Engineer: The target is FliT, the flagellar chaperone for FliD, from unclassified Shewanella, and possibly one domain of it.
Target sequence: MTSQQSALAQVNQDVAATLAALANTPSEDVNSDDLVSKLQELSLQRQNILDVLLADETLTDVSFWQEQWQLTQTFSQGAIEARDHRQSLLHAGRQTTRHINMYQSIDDNR
Starting nanobody, numbered straight along the chain: DVQLQESGGGLVQAGGSLRLSCAASGSISNFLAMGWWRQAPGKEREFVARITGGGTTYLADSVKGRFTISIDSAENTLALQMNRLKPEDTAVYYCFALAENEYWGQGTQVTVSS

This is the structural model for those sequences.
């Protein structure tokens, strides 16, 4: 396992733990804002590591990439659910468009 | 399940340009990477260009500065702009996507005449 693969494994664990913590923390809790910021930082870090590994043409292990794809789906769904839950509590009944990771933001990155 | 369809291949004079497109029949949301590979007769398939889900692009040294890879998310298509084409660029060009599986298109022929 290369150093980048080890870093990816660690970031994956940290994302999963942060999403779990968000699921158990009410949005009005002061820790909720810290957890959202941590999730955003970890998601960016994870994408940077994936970009490096995807540039490595020798890394052709299908099961490794299938695992990373599945984790990306799981993390994206968890992040959407965490954001929707928080918006529901703060904005009573208003449902915004679905959120996706770094390609879309609440700030409308036009 | 994703199906990939290439278009834009053909015959072009050396020094000319072509734009290849790859339309995906299913959603390409959260793909890890998409790209282009090519295979000339009697040779192994070789990497040409890749774009990651994060938007980072990577090009083979032989095409760097001449080819540009991009995604049109509104059209759900991958593009390869090929400029200053050389006879050695002659090959079948395959669209590739990495998601839950590896997906390949059927290929489109590019022929560059001198």
């Amino acid at each position: 396992m290369t150093s980048q693969q080890s870093a990816l494994a660690q970031v994956n664990q940290d994302v999963a733990a942060t999403l779990a913590a968000l699921a158990n923390t009410p949005s009005e809790d002061v820790n909720s804002d810290d957890l959202v910021s941590k999730l955003q930082e970890l998601s960016l870090q994870r994408q940077n590591i994936l970009d490096v590994l995807l540039a490595d043409e020798t890394l052709t292990d299908v099961s490794f990439w299938q695992e990373q794809w599945q984790l990306t789906q799981t993390f994206s769904q968890g992040a959407i659910e965490a954001r929707d839950h928080r918006q529901s509590l703060l904005h009573a009944g208003r449902q915004t468009t679905r959120h996706i990771n770094m390609y879309q933001s609440i700030d409308d990155n036009r | 399940d994703v199906q990939l369809q290439e278009s834009g291949g053909g015959l072009v004079q050396a020094g000319g340009s072509l734009r290849l497109s790859c339309a995906a029949s299913g959603s390409i949301s959260n793909f890890l990477a998409m790209g282009w590979w090519r295979q000339a007769p009697g040779k192994e398939r070789e990497f040409v260009a890749r774009i990651t889900g994060g938007g980072t692009t990577y090009l083979a040294d032989s095409v760097k500065g001449r080819f540009t890879i991009s995604i049109d998310s509104a059209e759900n298509t991958l593009a390869l702009q090929m400029n200053r084409l050389k006879p050695e660029d002659t090959a079948v060009y395959y669209c590739f996507a990495l998601a839950e599986n590896e997906y390949w298109g059927q290929g489109t022929q590019v022929t560059v005449s001198s």
Everything we say about structure or binding here is a computer estimate drawn from predicted interfaces; none of it has been measured.

Engineer: Take N30Q first, in CDR1, the nanobody's first binding loop. With that swap, would the binder hold the target more firmly?

Analyst: Yes, much more firmly, by prediction. In the starting design, the binder's N30 hydrogen-bonds to the target's Q73 and rests against it. In the new design, Q30 bonds to the target's W69 and Q73 through its own backbone. Perhaps the slightly longer side chain lets the loop settle better, but the contacts don't prove that. Q30 enters the template.

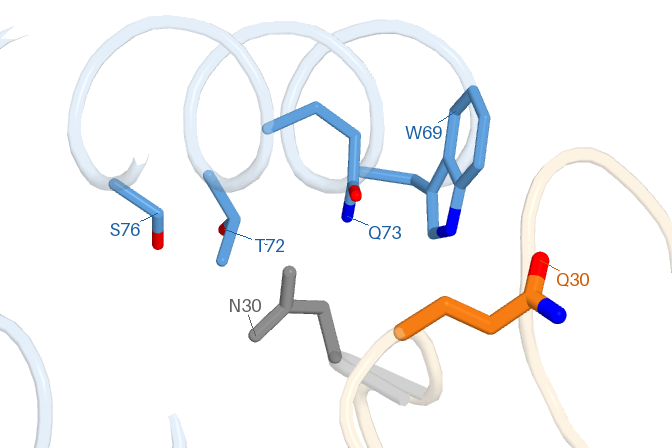
Close-up of N30Q, with the old side chain gray, the new one orange, and the target's W69, T72, Q73 and S76 blue. Throughout, dashed lines are the polar contacts of just the one model drawn; only those that persist from model to model count as bonds in the text.

Engineer: Next is E102R, in CDR3, the third binding loop. What happens to binding if we go with it?

Analyst: It is predicted to get weaker. E102 has no lasting contact with the target in the template. R102 reaches the target, but only grazes L59, T60 and W65. The swap reverses a charge and adds length for very little contact, and the contacts alone don't explain the loss. E102 stays.

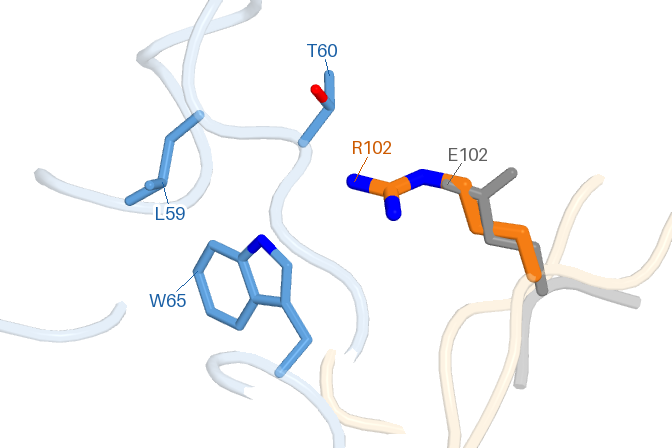
Close-up of E102R with the target's L59, T60 and W65.

Engineer: How does A99S, also in CDR3, stack up against the template on binding?

Analyst: Behind it, in the model. A99 sits against the target's W69, and S99 does the same, so the listed contact doesn't account for the drop. One plausible reason is that serine brings a polar hydroxyl up to a largely greasy aromatic ring. The template keeps A99.

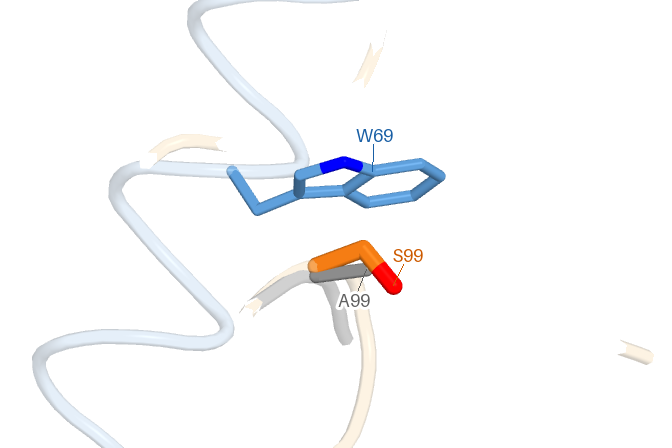
Close-up of A99S with the target's W69.

Engineer: One position along is E100I. Does it make the association less stable?

Analyst: Yes, much less stable, according to the prediction. In the template, E100 bonds to the target's Q66 through its backbone and lies against W69. With I100, the model can't settle on a reliable placement, so there are no new contacts to read. Isoleucine replaces a charged side chain with a greasy, branched one, which may not suit this spot. E100 stays.

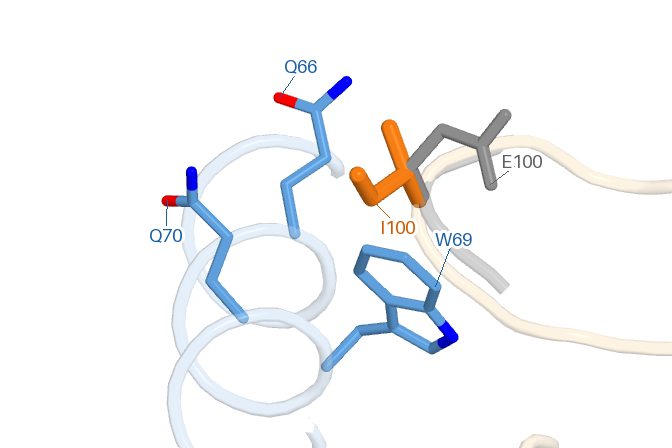
Close-up of E100I with the target's Q66, W69 and Q70.

Engineer: Back in CDR1, consider L32I. Would the binder hold on more firmly with that swap?

Analyst: No, far less firmly, the model suggests. L32 nestles against the target's W65, Q68 and W69. I32 still meets W65 and W69, but it trades Q68 for L54, and the whole pose shifts. The two side chains are equally greasy and the same size, so the likely issue is shape: isoleucine branches closer to the backbone. L32 stays in the template.

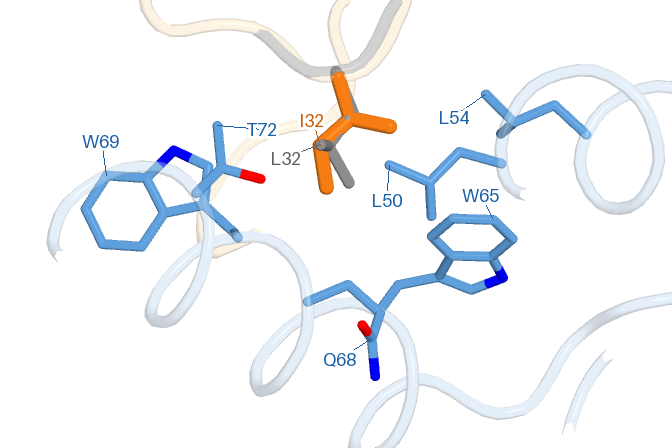
Close-up of L32I with the target's L50, L54, W65, Q68, W69 and T72.

Engineer: Its neighbor is A33. What happens to binding if we go with A33R?

Analyst: It is expected to weaken. A33 lies against the target's L54. R33 keeps that contact and adds a hydrogen bond from its side chain to L54's backbone. Elsewhere in the binder, L32 picks up L54 and R50 forms a salt bridge with the target's E57. But the pose moves, Q30 loses its backbone bond to Q73, and L32 loses Q68. Arginine is far larger than alanine, so the extra contacts may come at the price of a disturbed fit. A33 stays.

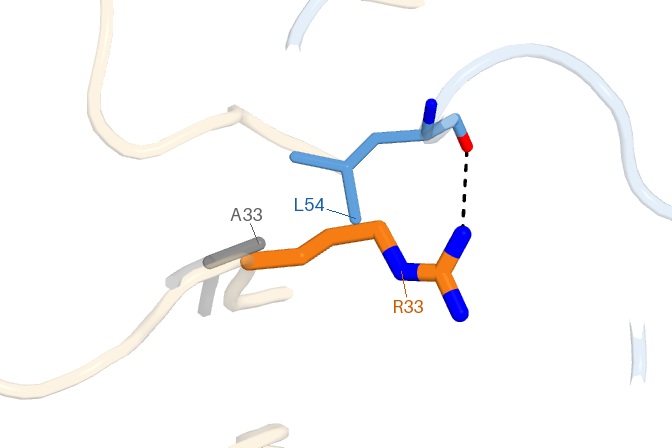
Close-up of A33R with the target's L54.

Engineer: And going smaller at the same position, how does A33G compare with the template?

Analyst: Well behind it, by prediction. Glycine has no side chain to offer, and the contact with the target's L54 disappears. Alanine's small methyl group probably matters here, though glycine can also make a loop more flexible. A33 stays again.

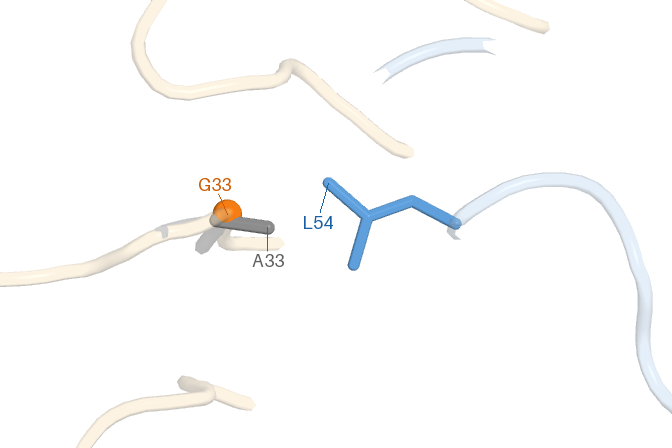
Close-up of A33G with the target's L54.

Engineer: Let's return to CDR3 with A99G. Does this one make the association less stable?

Analyst: No, the association is predicted to become more stable, by a plain margin. A99 rests against the target's W69, while G99 only brushes it. Meanwhile, the binder's N101 gains a hydrogen bond to the target's Q66. A reasonable inference is that the smaller residue gives the loop room to make that bond. G99 joins Q30 in the template.

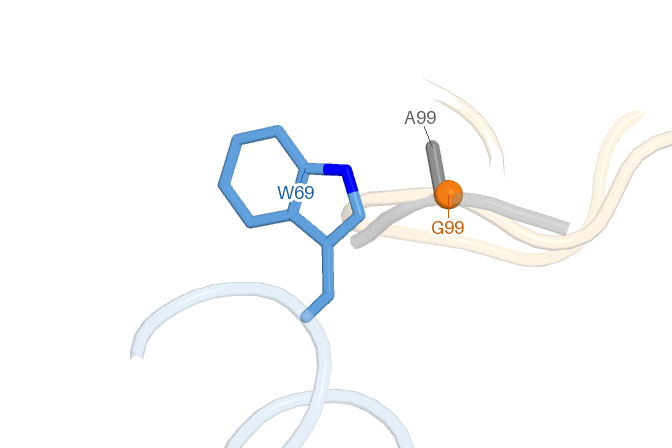
Close-up of A99G with the target's W69.

Engineer: Now CDR2, the second binding loop. With T52Y, would the binder hold the target more firmly?

Analyst: No, far less firmly in the computed result. T52 hydrogen-bonds to the target's D51 and sits against both D51 and L54. With Y52, no dependable pose emerges. Tyrosine also carries a hydroxyl, so the more likely problem is its bulk, in a place where threonine already fits closely. T52 stays.

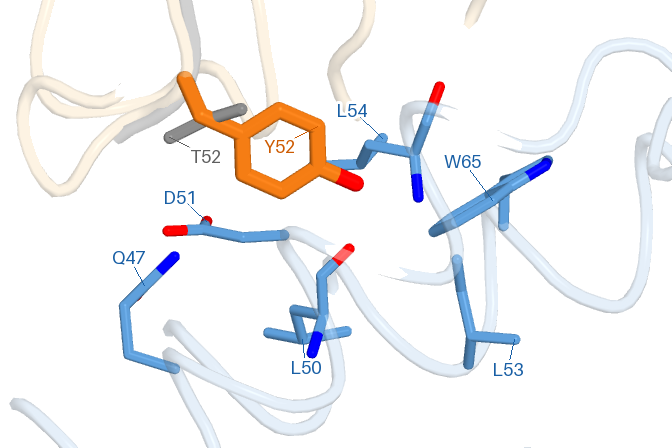
Close-up of T52Y, with the variant laid onto the earlier design's pose, and the target's Q47, L50, D51, L53, L54 and W65.

Engineer: In CDR3 again, what happens to binding if we go with L98I?

Analyst: It is predicted to become much weaker. L98 lies against the target's W65. I98 loses that contact and has only a faint touch on L54. Both side chains are greasy, so shape is again the likelier culprit: the branch sits in a different place, and the tryptophan goes uncovered. L98 stays.

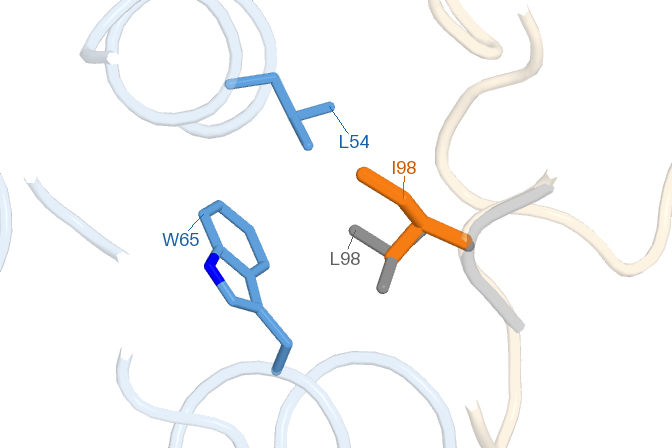
Close-up of L98I with the target's L54 and W65.

Engineer: How does G54Q, in CDR2, stack up against the template?

Analyst: Far behind it, as modelled. G54 makes only glancing contact with the target's Q47 and D51. Q54 sits firmly against both, yet the binder's T56 loses its packing against D51. The bigger side chain may crowd its neighbor, so that a gain at one position costs another. G54 stays.

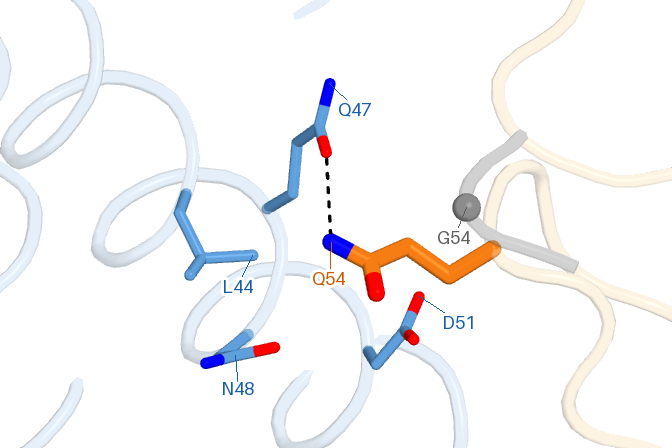
Close-up of G54Q with the target's L44, Q47, N48 and D51.

Engineer: Does L32Y, in CDR1, make the association less stable?

Analyst: Yes, much less stable, by prediction. The template's L32 touches the target's W65, Q68 and W69, and with Y32 the model finds no placement it can trust. Tyrosine is aromatic, which might seem a match for two tryptophans, but it is also larger and carries a polar hydroxyl. The space that holds leucine probably can't take it. L32 stays.

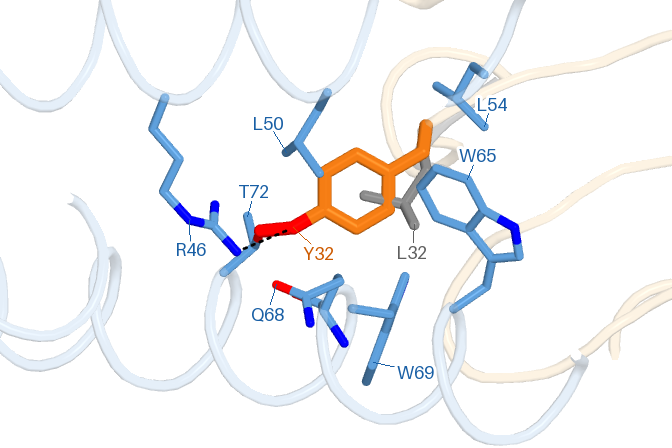
Close-up of L32Y with the target's R46, L50, L54, W65, Q68, W69 and T72.

Engineer: Next door, would A33Y let the binder hold on more firmly?

Analyst: No, far less firmly, on the model's estimate. A33 has its modest contact with the target's L54, and Y33 leaves the complex without a credible pose. Size is the simplest explanation, since a large ring has to go where a methyl group sat. The template keeps A33.

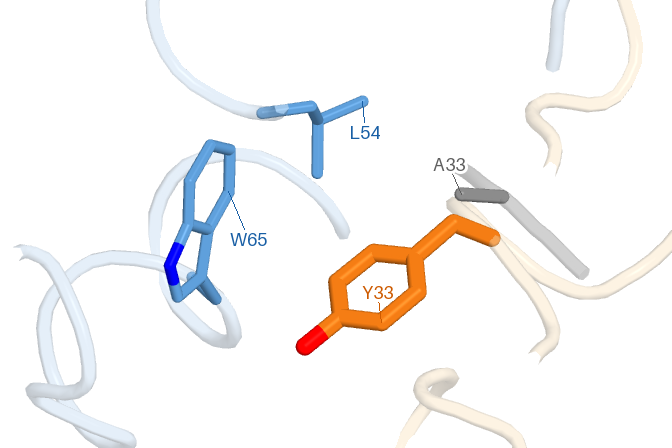
Close-up of A33Y with the target's L54 and W65.

Engineer: What happens to binding if we go with L98F in CDR3?

Analyst: It is predicted to get much weaker. L98 meets the target's W65, and F98 meets both W65 and L54, so this position gains contact. The cost appears elsewhere in the binder: L32 no longer touches Q68, and R50 loses its hydrogen bond to L54's backbone. The bulkier ring may push those neighbors out of place. L98 stays.

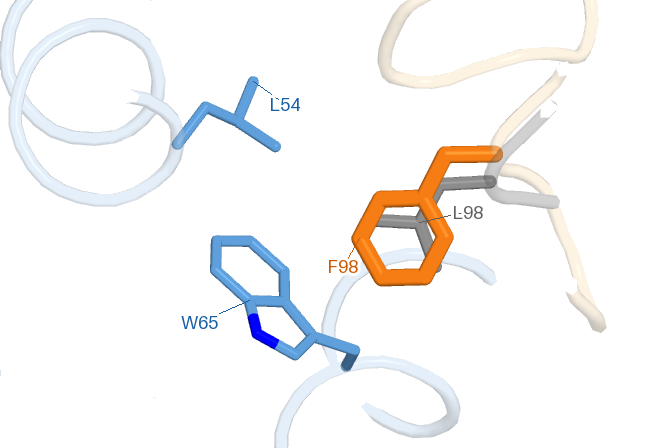
Close-up of L98F with the target's L54 and W65.

Engineer: L32I was tried before A99G entered the template. How does it stack up now that G99 is in place?

Analyst: Far behind again, by prediction. This time I32 keeps all of L32's partners, W65, Q68 and W69, and adds L54. The binder's F96 also gains the target's L59. Still, the pose shifts, as it did before. More contacts don't rescue the design, which fits the idea that the branched shape is a poor match here. L32 stays.

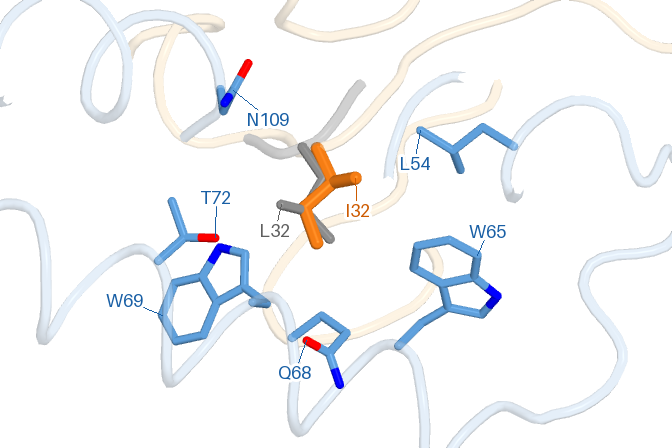
Close-up of L32I, tried with G99 in place, and the target's L54, W65, Q68, W69, T72 and N109.

Engineer: Does G99D make the association less stable?

Analyst: Yes, much less stable, in the model. G99 merely skims the target's W69, and with D99 no trustworthy pose remains. Aspartate brings both bulk and a negative charge to a spot beside a large aromatic ring, and either could be the trouble. G99 stays.

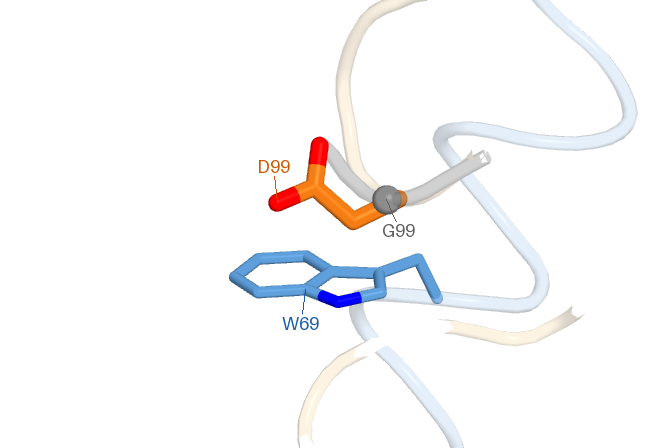
Close-up of G99D with the target's W69.

Engineer: Then Y58N, at the far end of CDR2. Would the binder hold on more firmly?

Analyst: Yes, more firmly, by a plain predicted margin. On paper that is surprising. Y58 hydrogen-bonds through its side chain to the backbone of the target's D51 and lies against A55, whereas N58 does little more than graze A55. The contacts don't explain the gain; relief from a bulky side chain is possible, but only a guess. N58 joins Q30 and G99 in the template.

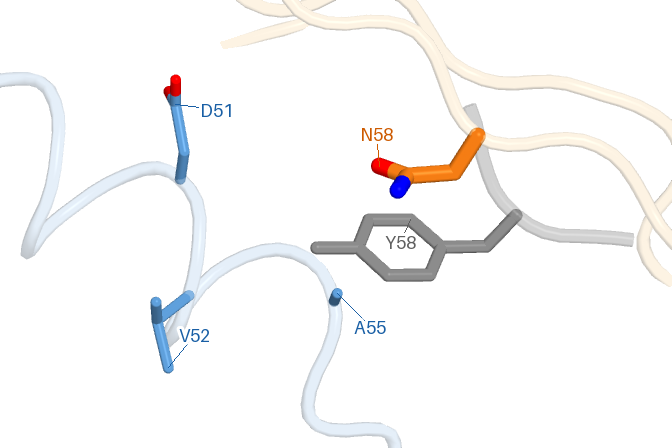
Close-up of Y58N with the target's D51, V52 and A55.

Engineer: What happens to binding if we go with T56V, also in CDR2?

Analyst: Nothing much; it is predicted to stay roughly level. T56 hydrogen-bonds to the target's D51 and rests against it. V56 can't make that bond but keeps the packing, and the binder's L32 gains contact with L54. Valine is close to threonine in size, so the fit may survive while the lost bond and the new contact roughly offset each other. With no clear gain, T56 stays.

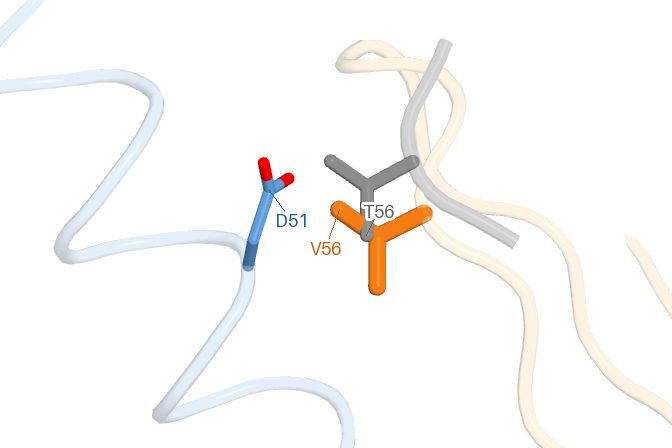
Close-up of T56V with the target's D51.

Engineer: So which design comes out best overall?

Analyst: The template as it now stands, with N30Q, A99G and Y58N. It is predicted to bind far better than the starting nanobody, and its modelled interface is confident.
Best design: DVQLQESGGGLVQAGGSLRLSCAASGSISQFLAMGWWRQAPGKEREFVARITGGGTTNLADSVKGRFTISIDSAENTLALQMNRLKPEDTAVYYCFALGENEYWGQGTQVTVSS

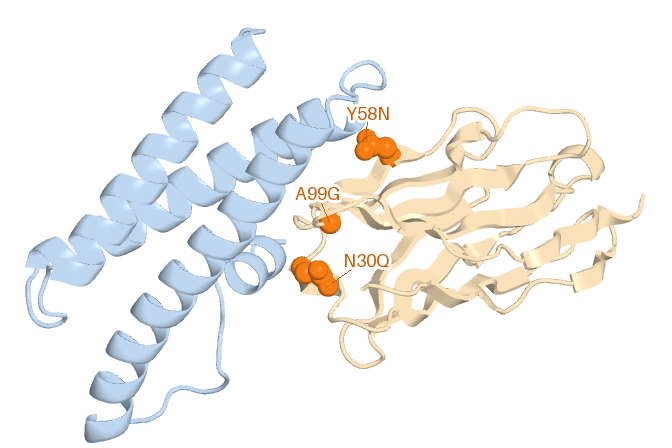
The whole final complex, with the target pale blue, the binder pale orange, and the side chains that differ from the start shown as orange spheres.

Engineer: What does this target want from a binder?

Analyst: The predictions favor a close, greasy fit around the target's W65, W69 and L54, framed by polar contacts. L32 and L98 carry much of it. Both need to be leucine among the residues tried: isoleucine fails at each, and so do the larger aromatics, tyrosine at 32 and phenylalanine at 98. A33 wants a small methyl group against L54, because glycine, arginine and tyrosine all do worse.

Engineer: And the polar side?

Analyst: T52 and T56 both bond to the target's D51. At 52, tyrosine is heavily disfavored. At 56, valine does about as well, so that bond looks dispensable. R50 forms a salt bridge with the target's E57 in the final model, but no swap tests it. E100 holds Q66 through its backbone and lies against W69, and isoleucine is a poor replacement. Q30 is favored over asparagine, with backbone bonds to W69 and Q73.

Engineer: What should a designer avoid?

Analyst: Bulk where the fit is tight. Position 99 favors glycine over alanine, with serine and aspartate both worse than the residue they replace. G54 shouldn't become glutamine, and E102 shouldn't become arginine. At 58, asparagine is favored over tyrosine, for reasons the contacts leave open. The wider lesson is not to count contacts: several swaps here add them and are still predicted to bind worse, while Y58N gives some up and is predicted to bind better.